# Mutating an antibody interface against a clostridial DUF370 protein

The starting design is an antibody Fv that sits across a helical face of a DUF370 domain-containing protein from Clostridia and reaches onto a neighbouring loop. All structures and changes in binding described here are computed, with no measurement to confirm them.

Target sequence: MYLHIGRDMIVPQEEIVAIIDIDLSRKSDLTREFLQVAEVEGALQAVAKDEEPKSCIITTSKVYLSSISSATLLKRAESGKLNLF

Starting design: VH: DVQLQESGPSLVKPSQTLSLTCSVTGDSVTSFLWSWIRKFPGNRLEYMGYVWLGDDTAYNPSLKSRISITRDTSKNQYYLDLNSVTTEDTATYYCANGILAYWGQGTLVTVSA VL: DIVLTQSPATLSVTPGNSVSLSCRASQSVRDFLHWYQQKSHESPRLLIKYASSRASGIPSRFRGRGRGTRFRLSINSVETEDFGMYFCQQTKSKVRTFGGGTKLEIK

Computed backbone of the complex, before any changes:
């Protein structure tokens, strides 16, 4: 099972730890601190550098910034399917 | 390789607005946190503020009523506006990526009548 | 605001000797404390991130330690290129702050 997180980027759903609204980084010191450490460690990746991020996808290996909302991504993940033709 | 370069006036009169531009290459201004810092005569550094994800900003409380940091994604630039300057705002101004410590070369701004 | 107090303000040393610089925070910053060097007419250069992790390209003679409110930067066998200003910075809070600096100068 894969989740499409923008552009041509997909991630295995089994590696996903959390999908959060990017606004949480403004409201939570812990989230801000986590994202700042992830960037310094080279683990933070913007899916589309030319678009404003709306969500943060935390995986076991990397943290992705996506322009797709957390609500949309969660809905995709709950529907449970990225079908290969 | 991220590179930052400050541009703007070197001389500003008291009561005017100081406006600086930071041009970024090697990364997008939408991708993470972008800062302004200044160094006063006497070698004191002051963190002025940042613009971050979703145009979130944080400003030094001593500057809060006078400072604005904004960005333009189409030009890959971000900006400092400091209103109502006085001679005490004379400093070298730096733009920087706030966590990875990529710094511009700095620009000296003198506030003088 | 979290106030960072650096001491001493000036430290005179003969090249080859070792020094230790202090940074004290008014409240805990955990390990969100960084050290910068600034030589005359240059931009600041990151030396140590997160209290103890050397930045890329920084010689091993630079060592950071501490956690919470008390931090130190050690420079073993000071070299002539090491003279200049040293600043600590905290990033625990949104309002990031610098210490007042320590000037390292030749004795």
């Amino acid at each position: 099972m894969y989740l499409h997180i923008g552009r041509d980027m997909i991630v295995p759903q089994e590696e996903i730890v959390a999908i959060i609204d990017i606004d949480l980084s403004r409201k939570s010191d812990l989230t801000r601190e986590f994202l700042q450490v992830a960037e310094v460690e080279g683990a933070l990746q913007a899916v589309a550098k030319d678009e404003e991020p709306k969500s943060c996808i935390i995986t076991t290996s990397k943290v992705y910034l996506s322009s797709i909302s957390s609500a949309t991504l969660l809905k995709r993940a709950e529907s449970g399917k990225l079908n290969l033709f | 390789d991220v590179q930052l370069q400050e541009s703007g006036p070197s001389l500003v009169k008291p009561s005017q607005t100081l406006s600086l531009t930071c041009s970024v290459t090697g990364d997008s201004v939408t991708s993470f946190l972008w800062s302004w810092i200044r160094k006063f005569p006497g070698n004191r550094l002051e963190y002025m503020g940042y613009v971050w994800l979703g145009d979130d900003t944080a400003y030094n409380p001593s500057l809060k009523s006078r400072i604005s940091i904004t960005r333009d994604t189409s030009k890959n630039q971000y900006y400092l506006d400091l209103n109502s300057v006085t001679t005490e705002d004379t400093a070298t101004y730096y733009c920087a990526n706030g966590i990875l410590a990529y710094w511009g070369q700095g620009t000296l701004v003198t506030v003088s009548a | 605001d979290i106030v960072l107090t650096q001491s001493p303000a000036t430290l005179s040393v003969t090249p080859g000797n070792s020094v230790s610089l202090s940074c004290r925070a008014s409240q805990s910053v955990r390990d969100f404390l960084h050290w910068y060097q600034q030589k005359s007419h240059e931009s600041p250069r990151l030396l140590i991130k997160y209290a103890s992790s050397r930045a890329s390209g920084i010689p091993s003679r630079f060592r950071g330690r501490g956690r919470g409110t008390r931090f130190r930067l050690s420079i073993n066998s000071v070299e002539t290129e090491d003279f200049g200003m040293y600043f600590c910075q905290q990033t625990k809070s949104k309002v990031r702050t610098f210490g007042g600096g320590t000037k390292l100068e030749i004795k």

Numbering runs sequentially along each chain. Heavy Trp52 lies against target Ser25, Arg32 and Leu35, and heavy Leu53 against target Ile22. Heavy Ile99 and Leu100 join light Tyr50 around target Val40, while light Arg30 and Lys92 form salt bridges with target Glu33. At the loop, heavy Ser28 and Thr30 hydrogen-bond to the backbone of target Lys49, and heavy Asp55 and Arg71 lie near target Glu52. Each design is made from and compared with the baseline, the best design so far.

## Heavy L100F and light F32L

Heavy L100F with light F32L is predicted to be harmless, but brings no gain and is not kept. Heavy Phe100 rests on target Val40 as leucine did. Light Leu32 only grazes target Val37, where phenylalanine covered Glu33 and Val37, so that ring appears dispensable in this combination.

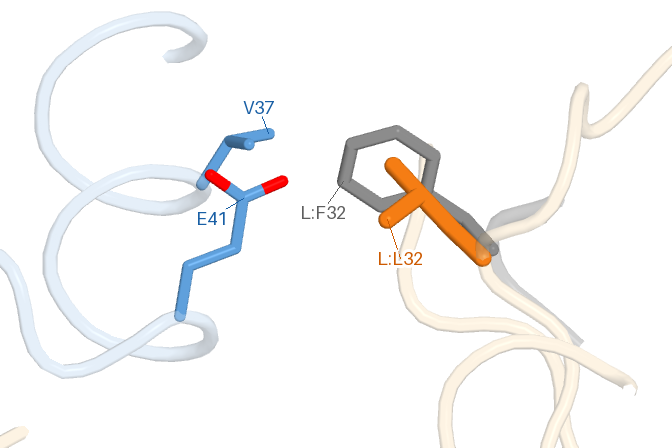
Light F32L near target Val37 and Glu41, with the old side chain gray, the new one orange and target residues blue. These views use one predicted model apiece and draw its polar contacts as dashes; only those that persist from model to model count as bonds in the text.

## Heavy T30S and L33R, light R30H

Combining heavy T30S and L33R with light R30H is predicted to be very harmful. No reliable pose emerges, so only the old contacts offer clues. Histidine would probably weaken the salt bridge to target Glu33, and a long, charged arginine may fit poorly where heavy Leu33 brushed target Gln36.

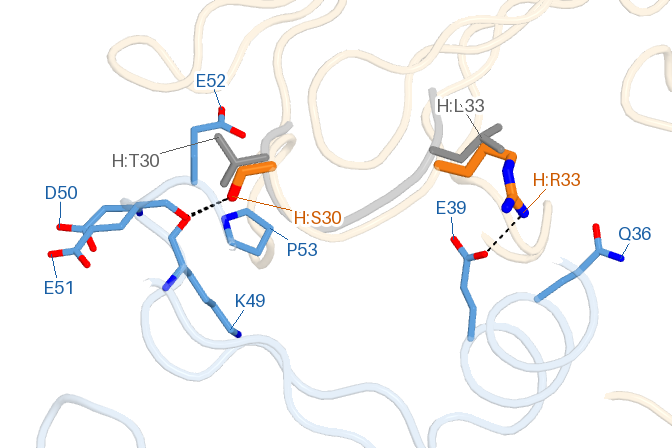
Heavy T30S and L33R with target Gln36, Glu39 and Lys49 to Pro53.

## Heavy S28E and W52Y, light K94Y

Heavy S28E and W52Y with light K94Y are also predicted to be strongly harmful, leaving the binder's placement uncertain. Tyrosine offers less surface than heavy Trp52 to target Ser25, Arg32 and Leu35. However, heavy Ser28 and light Lys94 also touched the target, so the cause cannot be isolated.

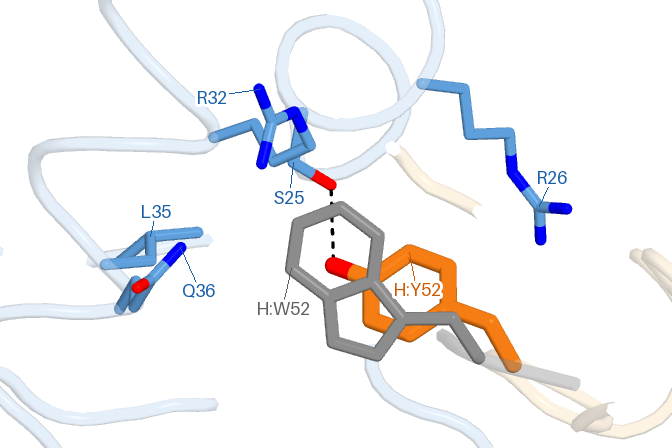
Heavy W52Y with target Ser25, Arg26, Arg32, Leu35 and Gln36.

## Heavy S31N and L100A

Heavy S31N with L100A is predicted to be helpful and becomes the baseline. Whereas heavy Ser31 hardly reached target Leu65, asparagine packs against target Ala46 and hydrogen-bonds to the Lys49 backbone. Heavy Ala100 gives up contact with target Val40. The amide's longer reach plausibly outweighs this loss at a valine that other residues also cover.

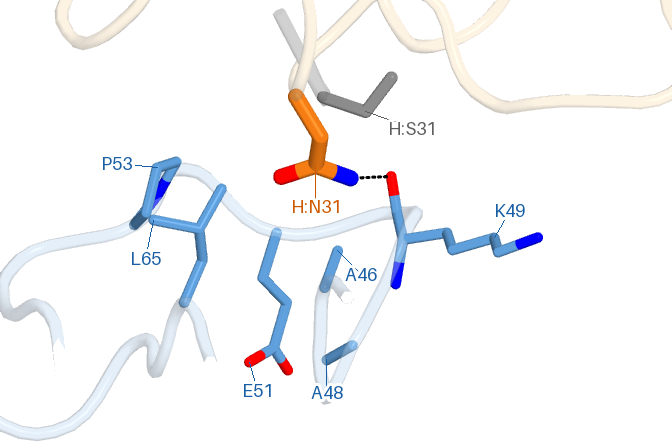
Heavy S31N with target Ala46, Lys49 and Leu65.

## Heavy W52M and D56W, light K92D

The design with heavy W52M and D56W and light K92D is predicted to be harmful. The binder shifts: heavy Met52 meets target Phe34 and Val37, and heavy Trp56 leaves target Arg26 for a patch including Ala43 and Val63. Light Asp92 hydrogen-bonds to target Gln36 instead of pairing with Glu33. Charge reversal beside that glutamate may help dislodge the original pose.

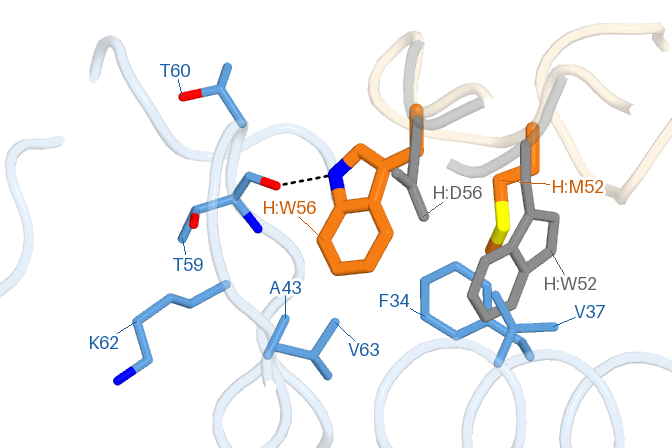
Heavy D56W and W52M with target Phe34, Val37, Ala43, Thr59, Lys62 and Val63.

## Heavy W52P and L53M

Together, heavy W52P and L53M are predicted to be severely harmful, and no dependable complex is modelled. The original pair covered target residues from Ile22 to Gln36, along with Leu65. Proline removes the broad indole surface and constrains the backbone, which could distort CDR-H2.

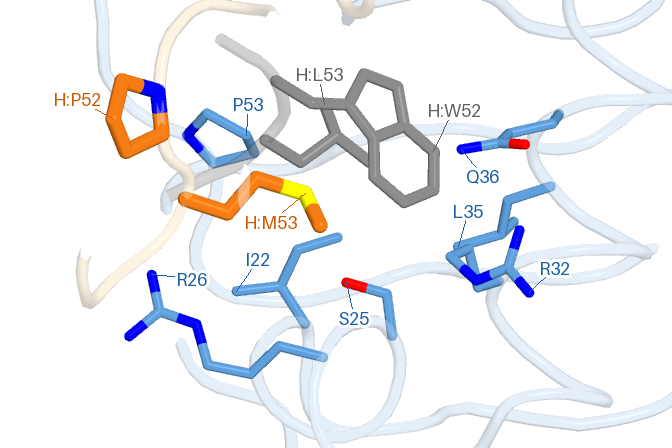
Heavy W52P and L53M with target Ile22, Ser25, Arg32, Leu35 and Gln36.

## Heavy N31D, light K92Y and K94Y

Heavy N31D with light K92Y and K94Y is predicted to be very harmful. The pose is unresolved, but tyrosine cannot reproduce the salt bridge from light Lys92 to target Glu33. Aspartate also lacks the amide donor of heavy Asn31, possibly costing its bond to the target Lys49 backbone.

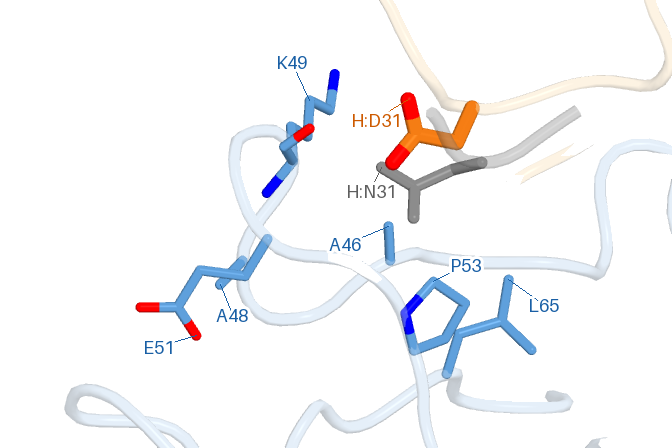
Heavy N31D with target Ala46, Lys49 and Glu51.

## Heavy W52H and L53Y, light S93D

Heavy W52H and L53Y with light S93D are predicted to be harmless, and the baseline stays. Heavy His52 loses the tryptophan's packing, but Tyr53 keeps target Ile22 and Leu65, adds Pro53, and hydrogen-bonds to Ser25 and, through its backbone, Arg26. Light residue 93 remains peripheral. Although contacts shift elsewhere too, the larger neighbour may compensate for the smaller ring.

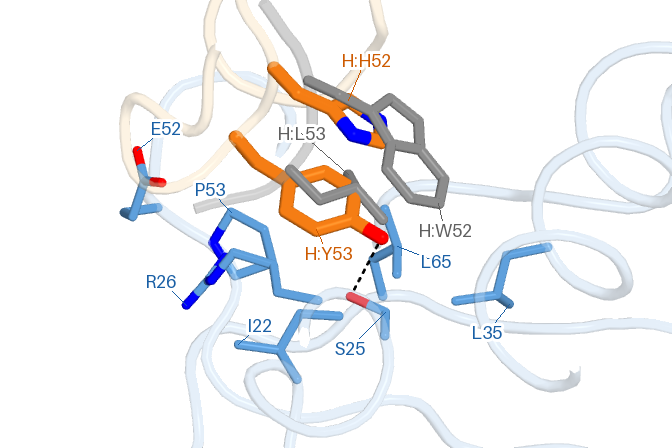
Heavy W52H and L53Y with target Ile22, Ser25, Arg26, Pro53 and Leu65.

## Light R30N and K92H

The pair light R30N and K92H is predicted to be harmful. Both salt bridges to target Glu33 disappear: light Asn30 makes no lasting contact, and His92 offers the glutamate only a hydrogen bond. The backbone bond to target Arg32 survives, suggesting that the missing positive charge matters.

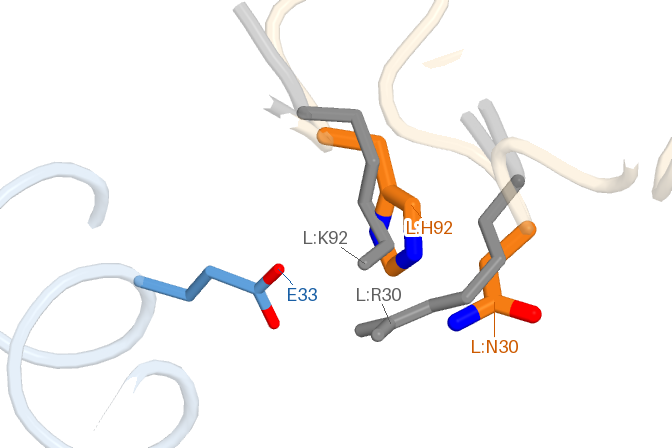
Light R30N and K92H with target Glu33.

## Heavy D27L and D55H

Heavy D27L with D55H is predicted to be helpful, and both enter the baseline. Heavy Asp55 held a negative charge near target Glu52, whereas histidine packs against that glutamate and hydrogen-bonds to it. Relieving the repulsion probably outweighs the losses at target Lys49, namely the salt bridge from heavy Asp27 and the hydrogen bond from heavy Thr30.

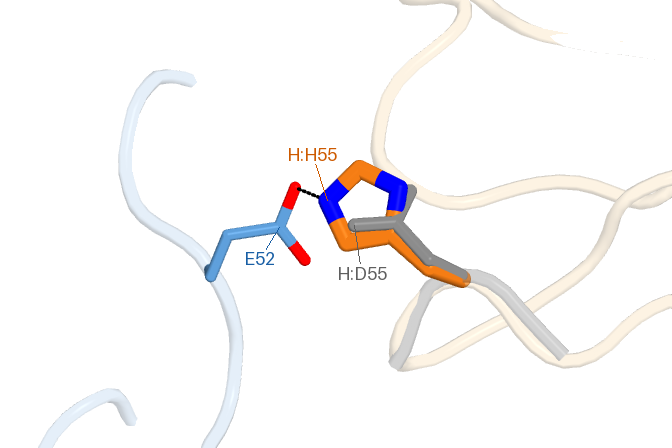
Heavy D55H with target Glu52.

## Heavy F32W and Y50L, light R96L

Introducing heavy F32W and Y50L with light R96L is predicted to be strongly harmful. Heavy Trp32 spreads beyond target Glu39 onto Ser25, Arg32, Leu35 and Leu44, but neither new leucine holds a contact. Light Arg96's hydrogen bond to target Gln36 goes, as do heavy Asn31's contacts with target Ala46 and Lys49. The added packing apparently cannot replace these interactions.

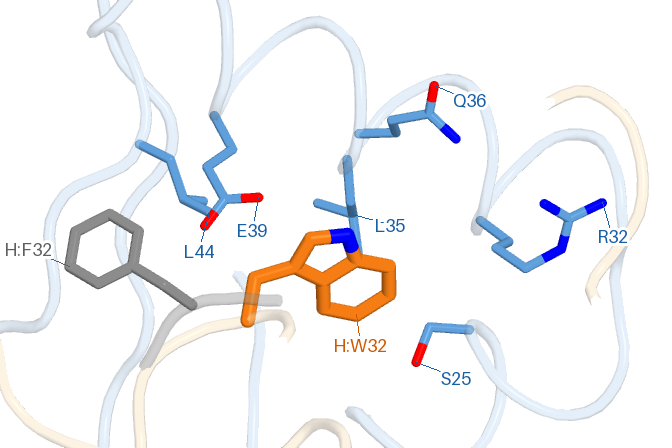
Heavy F32W with target Ser25, Arg32, Leu35, Gln36, Glu39 and Leu44.

## Heavy Y50S and L53K

Heavy Y50S with L53K is predicted to be very harmful and yields no trustworthy pose. Lysine brings a charge to the nonpolar target residues Ile22 and Leu65. Heavy Tyr50 only skimmed target Arg32 and Gln36, but its ring may support the surrounding loops.

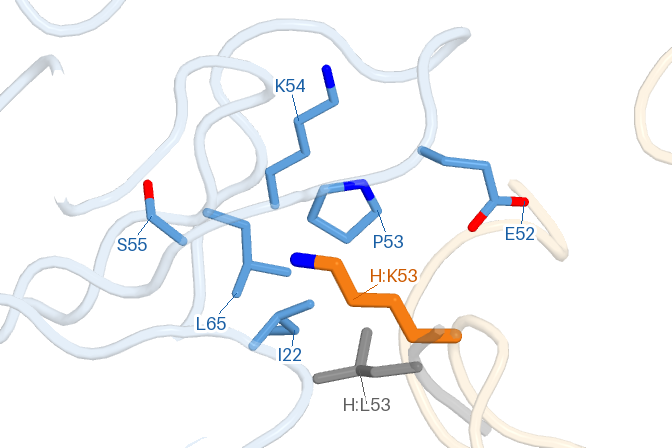
Heavy L53K with target Ile22, Pro53 and Leu65.

## Heavy L27D, S28R and D56E

Heavy L27D, S28R and D56E together are predicted to be helpful and are carried forward. Restored heavy Asp27 regains its salt bridge with target Lys49, which heavy Arg28 engages through its own backbone. Heavy Glu56 adds a salt bridge with target Arg26, plausibly because it reaches farther than aspartate.

Nearby contacts rearrange as well. Heavy Val29 and Thr30 settle against target Gln45, and Val29 forms a backbone-to-backbone bond with target Ala46. Heavy Asn31 loses its earlier contacts, and heavy Leu53 leaves target Leu65. No single mutation can take the credit.

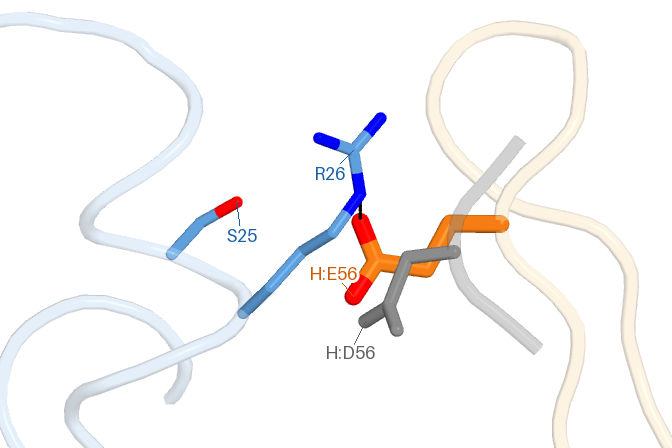
Heavy D56E with target Ser25 and Arg26.

## Heavy V29G, L33I and E56Y

The combination of heavy V29G, L33I and E56Y is predicted to be severely harmful. In the altered pose, heavy Gly29 releases target Gln45 and Ala46, and heavy Ile33 moves from target Gln36 and Glu39 to Glu33 and Val37. Heavy Tyr56 abandons target Arg26 for Glu41, Ala43 and Ser61. A more flexible loop and the lost salt bridge could both contribute.

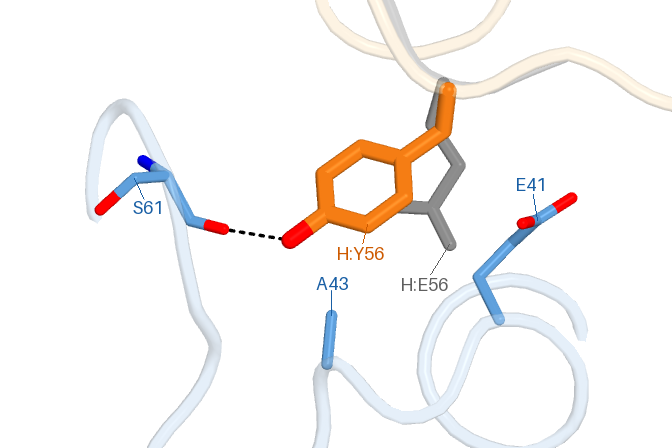
Heavy E56Y with target Glu41, Ala43 and Ser61.

## Heavy T30V and L53A, light Y50D

Heavy T30V and L53A with light Y50D are predicted to be strongly harmful, with no convincing placement of the binder. Alanine would reduce coverage of target Ile22, while aspartate would put a charge where light Tyr50 covered target Val37 and Val40. Both seem poorly matched to nonpolar surfaces.

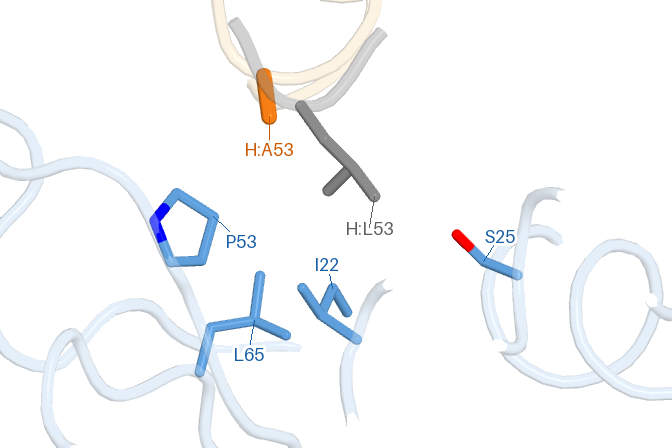
Heavy L53A with target Ile22, Ser25, Pro53 and Leu65.

## Heavy S28R, S31N, D55H, D56E and L100A

The best design is the baseline reached with heavy L27D, S28R and D56E, and it is predicted to bind far better than the start. Its net mutations are heavy S28R, S31N, D55H, D56E and L100A, with the light chain unchanged.

Final design: VH: DVQLQESGPSLVKPSQTLSLTCSVTGDRVTNFLWSWIRKFPGNRLEYMGYVWLGHETAYNPSLKSRISITRDTSKNQYYLDLNSVTTEDTATYYCANGIAAYWGQGTLVTVSA VL: DIVLTQSPATLSVTPGNSVSLSCRASQSVRDFLHWYQQKSHESPRLLIKYASSRASGIPSRFRGRGRGTRFRLSINSVETEDFGMYFCQQTKSKVRTFGGGTKLEIK

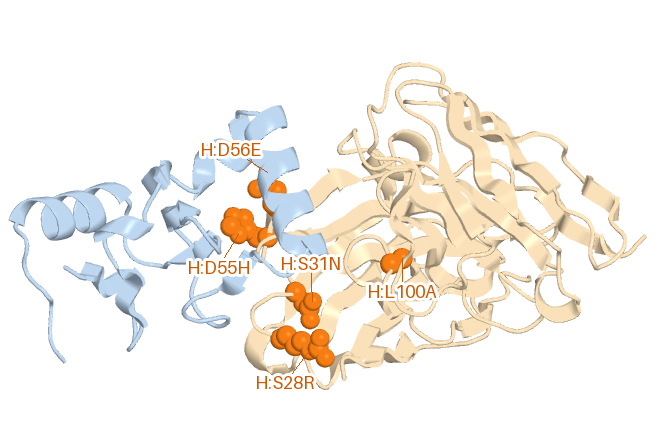
The final complex, with the target pale blue, the binder pale orange and side chains that differ from the start as orange spheres.

Because the mutations came in groups, preferences at individual positions are inferences. The predictions favor complementary polar partners: positive light residues 30 and 92 for target Glu33, heavy Glu56 for target Arg26, heavy Asp27 for target Lys49, and a hydrogen-bonding heavy His55 for target Glu52. Light Arg96 supplies a hydrogen bond to target Gln36.

They also favor nonpolar cover, with heavy Leu53 on target Ile22, and light Tyr50 and heavy Ile99 around target Val40. Heavy Val29 and Phe32 hold CDR-H1 against the target strand at Gln45 and Ala46. Heavy position 52 suits tryptophan, although histidine is tolerated alongside Tyr53, and heavy position 100 can be small.

The predictions argue against acidic side chains beside target Glu33 or Glu52, new charges against the nonpolar patches, and proline or glycine at heavy positions 52 and 29 respectively. They likewise disfavor extra bulk gained at the expense of established hydrogen bonds.